Student: A tryptophan, with its broad aromatic ring, sits on a helix in the target site. What protein is this, and what faces it?

The target sequence: MISSLPDPDRSMKELLREFPSARRALFADFHIGGCQSCAFSEEDTLAEVCRQHELAVTAVQETILRSHEQEQALLVPPLSLKEEMRKENPPLLVDVRTREEHEAVALPGSQLLTESTLGALTASDPTARIILYDHTGKTVLDQVSWFRGHGLKETFALAGGIDAYAREADPSLPRYRLELD

The starting binder: QVQLQESGGGLVQTGGSLRLSCKASGRSFSLIDMAWSRQAPGKQREFVASILAITGNTYYSGSVKGRFTVSRDNAKETVYLQMNDLKPEDSAVYYCAAKLPLLGTRGDPFKTYWGRGTQVTVSS

In silico complex, binder last:
Amino acid sequence: MISSLPDPDRSMKELLREFPSARRALFADFHIGGCQSCAFSEEDTLAEVCRQHELAVTAVQETILRSHEQEQALLVPPLSLKEEMRKENPPLLVDVRTREEHEAVALPGSQLLTESTLGALTASDPTARIILYDHTGKTVLDQVSWFRGHGLKETFALAGGIDAYAREADPSLPRYRLELD
Amino acid sequence: QVQLQESGGGLVQTGGSLRLSCKASGRSFSLIDMAWSRQAPGKQREFVASILAITGNTYYSGSVKGRFTVSRDNAKETVYLQMNDLKPEDSAVYYCAAKLPLLGTRGDPFKTYWGRGTQVTVSS
């Protein structure tokens, strides 16, 4: 899958919507964002952010595109996950939603991410295959990034979350979730 | 949810050393990424050093690399900044910072918690 280069005249808000990985990559590669001295306004254009940080726009564009393509490879389709869960050594399946959401409906065999389960996972085999899921797959890559950055390098995410799984892999699962304040 | 209290600042001569401490109050210190930033009068706050939970990996700004060392003691719930070969340009209020792990889908994944700061003044 090939994406267009990020438009340097688009706001950071729109850029981060199109390239969710960019916030993570900008901090990792250029130390942009994540602290007060390296923050940017979401209304700034990419070009303005690059100028403020004395960076070549093309270098930043390439990093954003590369990170986006790399993170797309971290997504496991629902049918692929279903097949993996049937194997003798299935991946560790981890729910990053709230406890209330997990108790209402959860993928079979999954565990809720809590401080306790996070502690156990980080003390485990760093080569373990871990698949995180949330409701729709839109923000779960933030948790994947945290896991990989803390030594769990074989961490992946369920594409489209539990919603896509219920639709595409297990129609017996409810496609309903609780709204929480 | 996490409270941070820096200590160890003070007045020191050029070439001297100081060790800053930051006590974190929280149940999950061993899972918290910790950092130091600093702010001089009239300037923006800038990154100094960080140390990750779990791996213990450390990162430094170019201006302090080789002179400053960040470390953590999980049992004491404390992060340290050892500052050696201090220069007048190191004078600033030093802030401890923490990032909690992302345990759910709610909240700001980039939220940083800040301490009140401790003053470091390096005389010529």

Tutor: The target is a rhodanese domain-containing protein from Roseibacillus, possibly just one domain of it. The binder is a nanobody, numbered sequentially along the chain rather than by an antibody scheme. Every structure and binding effect here is computed, not measured.

Student: Does T105F/T112S weaken or strengthen the binder's grip?

Tutor: Neither; the predicted grip is essentially unchanged. CDR3 position 105 has no lasting contact as either residue. Ser112 lies against the target's Cys35 and hydrogen-bonds to the backbone of Gln36, where threonine only grazed Gly34, but this brings no evident gain. The starting design remains the parent sequence.

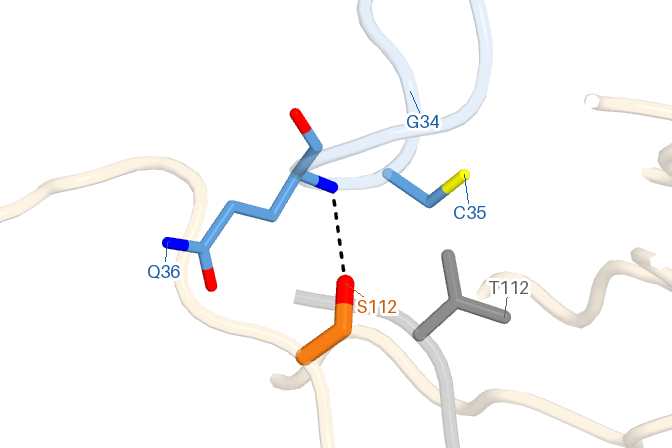
T112S beside the target's Gly34, Cys35 and Gln36, with the old side chain gray, the new one orange and target residues blue. These views use one predicted model apiece and draw its polar contacts as dashes; only those that persist from model to model count as bonds in the text.

Student: Would T55I/G104Q make the binder better?

Tutor: Probably, yes, by the prediction. In CDR2, Ile55 rests on the target's His150 as threonine did, with a greasier side chain. In CDR3, Gly104 only brushed the target's Val96, whereas Gln104 hydrogen-bonds through its backbone to Gln143. The binder's Ile54 also reaches the target's Trp146, your tryptophan. Either mutation could be responsible, and both enter the parent sequence.

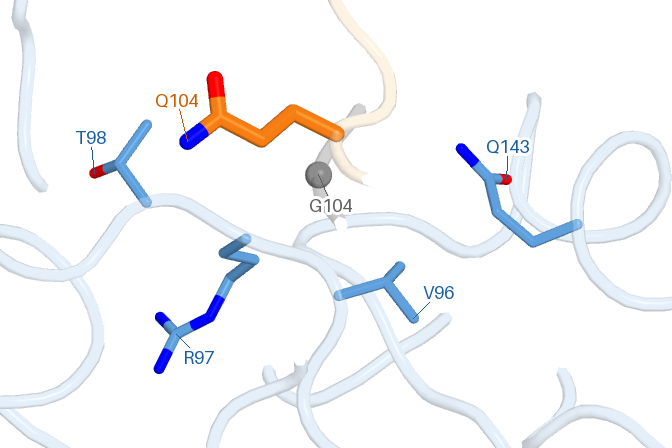
G104Q with the target's Val96, Arg97, Thr98 and Gln143.

Student: Is the I54A/L103Y variant a weaker or stronger partner?

Tutor: Weaker, it appears from the model. Ile54 spans the target's Thr122, Trp146 and His150, while alanine reaches only Thr122. In CDR3, Tyr103 keeps leucine's contacts with the target's Leu113, Thr114 and Glu115 and adds Leu118. That makes the lost packing at 54 the likelier cause, though it isn't isolated.

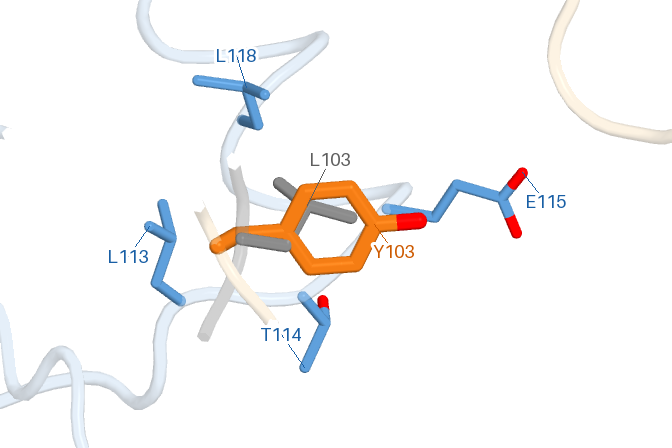
L103Y with the target's Leu113, Thr114, Glu115 and Leu118.

Student: After A53V/L103D, does the binder attach better than before?

Tutor: No, it is predicted to attach far less well. Ala53 in CDR2 skimmed the target's His150, and Val53 meets Trp146 instead, but the binder shifts and Asp103 holds on to nothing. A carboxylate plausibly suits neither the nonpolar Leu113 nor the acidic Glu115 on the target.

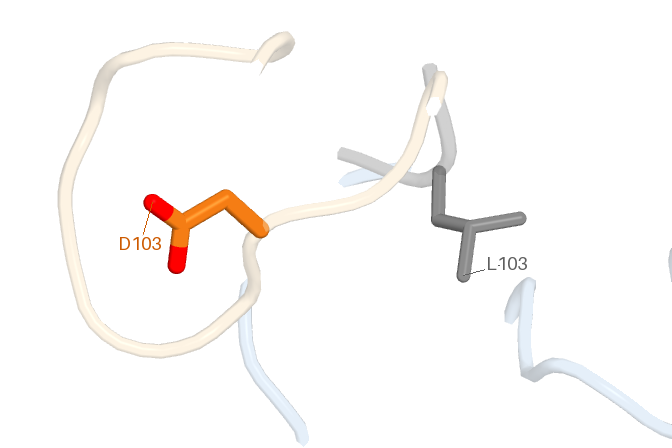
L103D, with the old binder laid onto the new pose and no target residue near enough to draw.

Student: If the parent sequence acquires L52I/L103N, which way does binding move?

Tutor: Sharply downward, most likely. Leu52 in CDR2 lay against the target's His31, and Leu103 against the Leu113 to Glu115 stretch. The variant has no reliable modelled placement, so I can't describe new contacts. Burying a polar amide at 103 may be costly, as may the altered branching at 52.

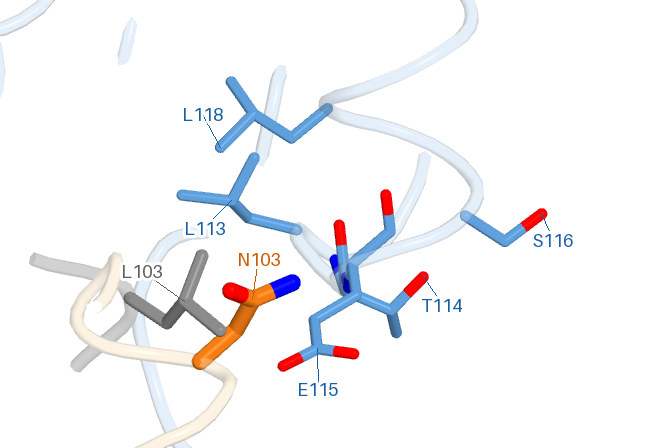
L103N laid onto the earlier pose, near the target's Leu113, Thr114, Glu115 and Leu118.

Student: Does R27I/L103G loosen or tighten the grip?

Tutor: Neither, in the prediction. CDR1 loses the salt bridge from Arg27 to the target's Glu115, and Gly103 gives up leucine's packing, merely grazing Val96 and Gln143. The binder resettles, however: its Ser28 backbone hydrogen-bonds to Glu115, and its Asp33 to Trp146. Those bonds may compensate, so lost packing at 103 cannot by itself explain the previous steps. The parent sequence stays.

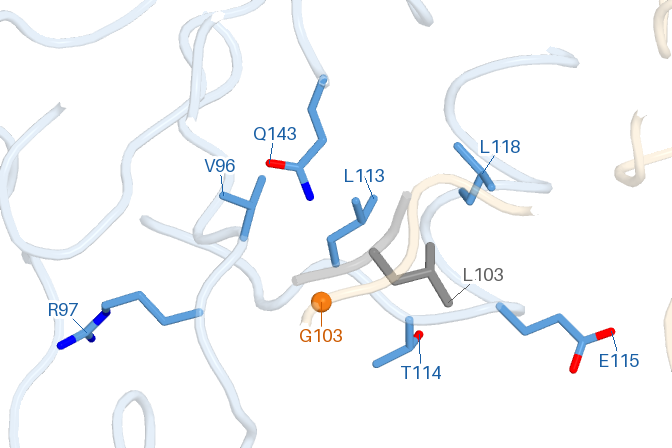
L103G with target residues including Val96, Leu113, Glu115 and Gln143.

Student: Would P101T/T105D improve the binder?

Tutor: Probably not; the model looks worse. Pro101 in CDR3 sits against the target's Leu118 and Trp146, while threonine hardly reaches Trp146. Thr105, which in this parent sequence touches the target's Asp134, becomes an aspartate with no stable partner. The binder moves and loses the Arg27 salt bridge. Reduced nonpolar contact and repulsion between the acids are both plausible causes.

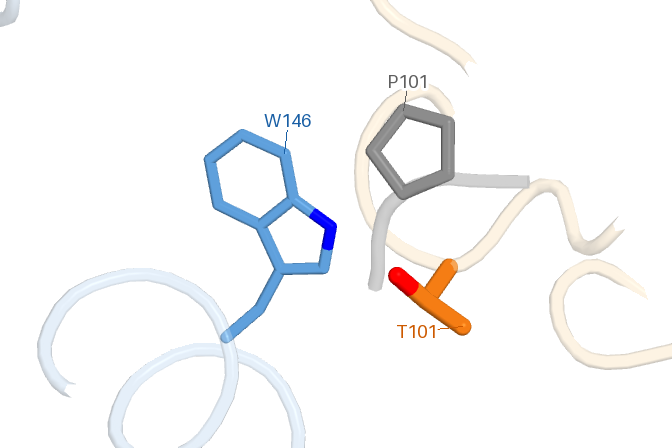
P101T near the target's Trp146, with the old binder laid onto the new pose.

Student: Is S50V/Y59D a stronger or weaker partner?

Tutor: Weaker, as computed. These CDR2 residues both engage the target's His31, Ser50 by a hydrogen bond and Tyr59 by packing. Valine has no hydroxyl and aspartate no ring, and neither keeps a steady contact. The pose changes, and the binder's Leu52 leaves His31 too, suggesting that this patch helps position the parent sequence.

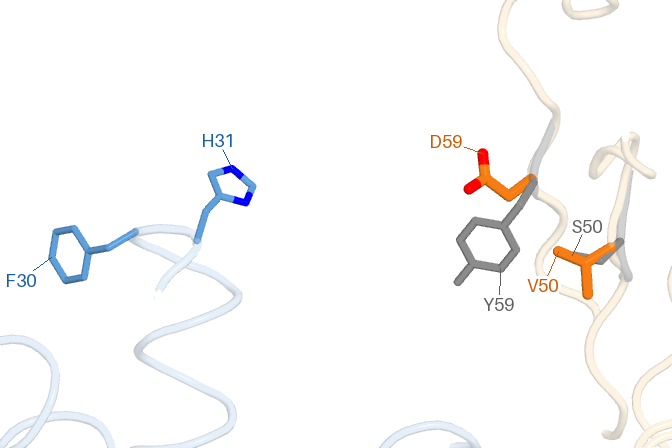
Y59D and S50V with the target's Phe30 and His31.

Student: Does the binder attach better after I54M/L103Y?

Tutor: No, its predicted attachment is much poorer. Met54 still covers the target's Thr122, Trp146 and His150, but Tyr103 leaves leucine's patch and only brushes Gln143, and the Arg27 salt bridge disappears. Tyrosine occupied that patch when paired with Ala54, so the contacts don't reveal which mutation starts the trouble.

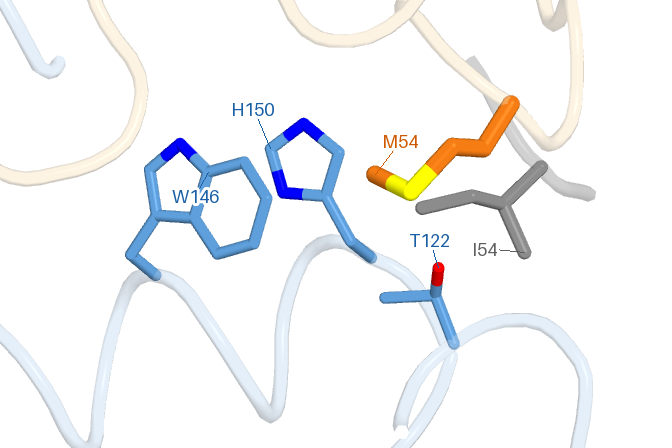
I54M with the target's Thr122, Trp146 and His150.

Student: Where would P101L/L103F take binding?

Tutor: Upward, the prediction says. Leu101 keeps proline's contact with the target's Trp146, though not with Leu118. Phe103 picks up Leu118 while retaining Leu113, Thr114 and Glu115. A broad ring without tyrosine's hydroxyl plausibly suits this leucine-flanked surface. The binder's Ser28 also engages Glu115, and its Gln104 reaches the target's Leu112. The pair shares the credit and joins the parent sequence.

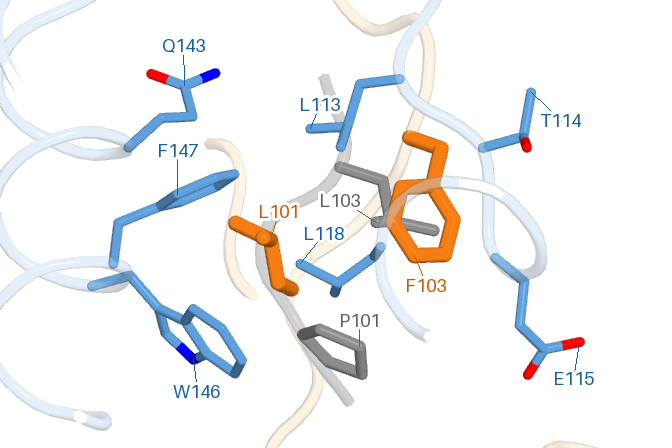
L103F and P101L with target residues including Leu113, Glu115, Leu118 and Trp146.

Student: Is the grip weakened or strengthened by F103L/R106P?

Tutor: Neither; it is computed to be much the same. Leu103 lets go of the target's Leu118. Pro106 in CDR3 gives up arginine's salt bridge to the target's Glu101 and its packing against Leu178. A new hydrogen bond from the binder's Gln104 to the Leu113 backbone might offset this. Neither Phe103 nor Arg106 seems indispensable, but the parent sequence keeps them.

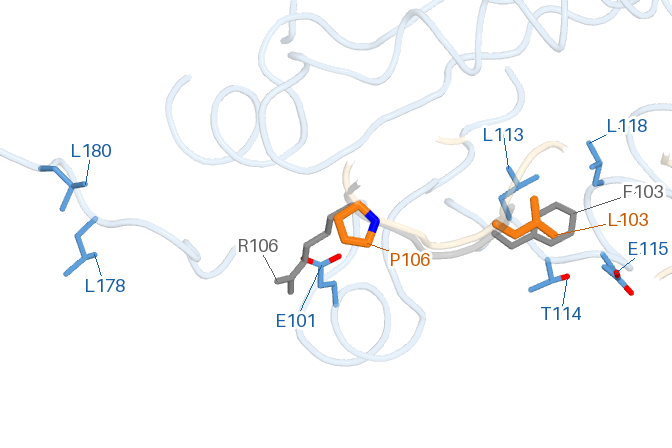
F103L and R106P with target residues including Glu101, Leu113, Leu118 and Leu178.

Student: Would A53P/I55E give a better binder?

Tutor: Probably not; it looks far worse in the model. Pro53 presses on the target's His150, which alanine only skimmed, and Glu55 trades isoleucine's packing there for a salt bridge to Lys153. The binder shifts, and in CDR1 Ser28 loses the target's Glu115 and Leu31 loses Leu118. An exposed ion pair may be poor payment for that, or proline may distort CDR2.

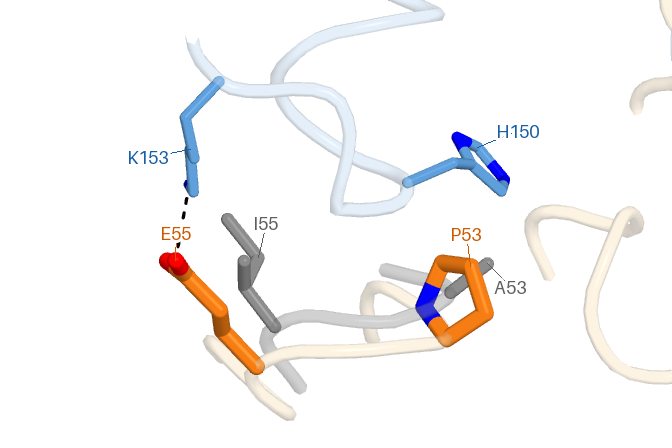
I55E and A53P near the target's His150 and Lys153, with the old binder laid onto the new pose.

Student: Does I54T/F103I make a weaker or stronger partner?

Tutor: A weaker one, by prediction. Thr54, like alanine earlier, keeps the target's Thr122 but misses Trp146 and His150. Ile103 holds Leu113 and Thr114 but not Glu115 or Leu118. Both side chains are smaller than before, and the reduced coverage probably adds up.

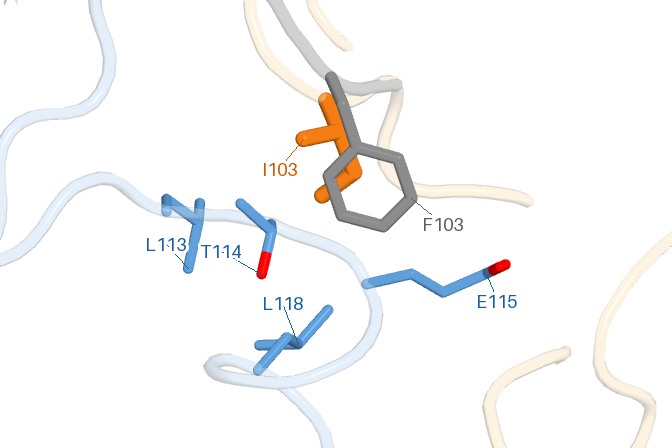
F103I near the target's Leu113, Thr114, Glu115 and Leu118, with the old binder laid onto the new pose.

Student: With D33I/Q104V, is attachment any better?

Tutor: No, it is expected to be far worse, and no dependable pose emerges. In the parent sequence, Asp33 of CDR1 lies against the target's His150 and hydrogen-bonds to it. Gln104 now lies along the target's Arg97, Thr98 and Leu112 and hydrogen-bonds to the Arg99 backbone. Neither replacement side chain can form such bonds, which may explain the drop.

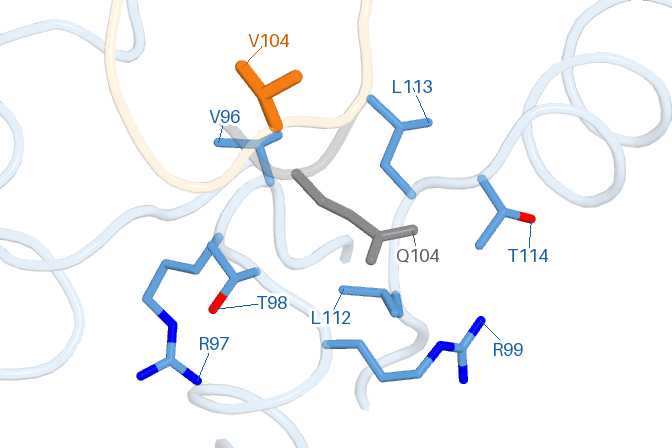
Q104V laid onto the earlier pose, near target residues including Arg97, Thr98, Arg99 and Leu112.

Student: Suppose the parent sequence takes on F103R/R106H. Which way does binding go?

Tutor: Steeply downward, in the prediction. Arg103 abandons phenylalanine's patch and hydrogen-bonds to the target's Thr139. His106 still meets the target's Glu101, with a hydrogen bond replacing the salt bridge. The binder moves, and its Gln104 leaves the target's Thr98 and Leu112. Since proline at 106 was tolerated alongside Leu103, I suspect the charge at 103.

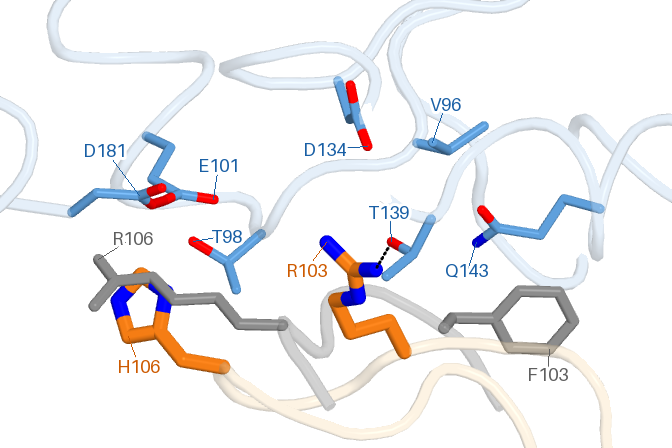
F103R and R106H with target residues including Thr98, Glu101 and Thr139.

Student: Does F103V/F110D strengthen the grip or weaken it?

Tutor: It weakens the modelled grip greatly. Val103 keeps none of phenylalanine's contacts. Phe110 in CDR3 lay against the target's Asp142 and Trp146, whereas Asp110 pairs with Arg23 in a shifted pose. An acid is probably unwelcome beside Asp142 and cannot replace a ring against tryptophan, although valine may contribute too.

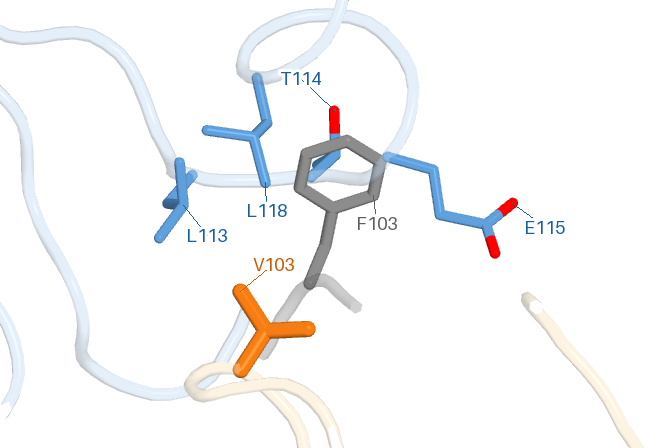
F103V with the target's Leu113, Thr114, Glu115 and Leu118.

Student: Would D33L/F110V make the binder better?

Tutor: Probably not; the prediction is far worse, with no trustworthy placement on the target. Leucine cannot make Asp33's hydrogen bond to the target's His150, and valine offers less surface than Phe110 to Asp142 and Trp146. Both variants with a nonpolar residue at 33 lack a convincing pose, which implicates that position, though each carries another mutation.

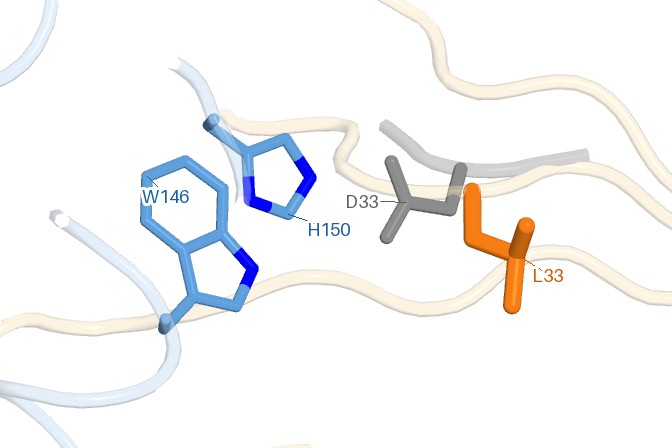
D33L laid onto the earlier pose, beside the target's Trp146 and His150.

Student: Which design comes out best overall?

Tutor: The one carrying T55I/P101L/L103F/G104Q. It is predicted to bind far better than the start, with a confidently modelled interface.

Its sequence: QVQLQESGGGLVQTGGSLRLSCKASGRSFSLIDMAWSRQAPGKQREFVASILAIIGNTYYSGSVKGRFTVSRDNAKETVYLQMNDLKPEDSAVYYCAAKLLLFQTRGDPFKTYWGRGTQVTVSS

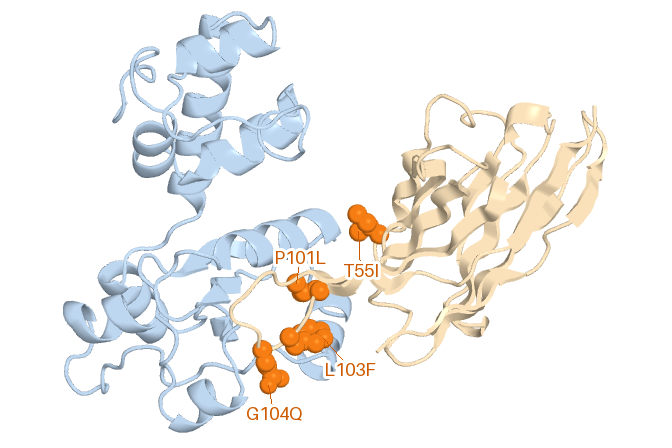
The whole final complex, with the target pale blue, the binder pale orange and side chains that differ from the start as orange spheres.

Student: So what does this target want from a binder?

Tutor: The predictions favor nonpolar cover for the target's Trp146 and His150, supplied by the binder's Ile54, Ile55, Leu101 and Phe110, with Asp33 hydrogen-bonding to His150. For the target surface from Leu113 to Leu118, they favor phenylalanine or leucine at binder position 103, although glycine is tolerated in a shifted pose. Beside it, Gln104 offers both reach and a hydrogen bond to the target's Arg99 backbone. The salt bridges from the binder's Arg27 and Arg106 look more expendable.

They disfavor variants with charged or polar side chains at 103, small ones at 54, nonpolar ones at 33, threonine at 101, valine at 104 or no ring at 110. Acids at 55 or 110 also accompany much weaker predicted binding, despite forming new salt bridges. Because the mutations come in pairs, each of these preferences remains an inference.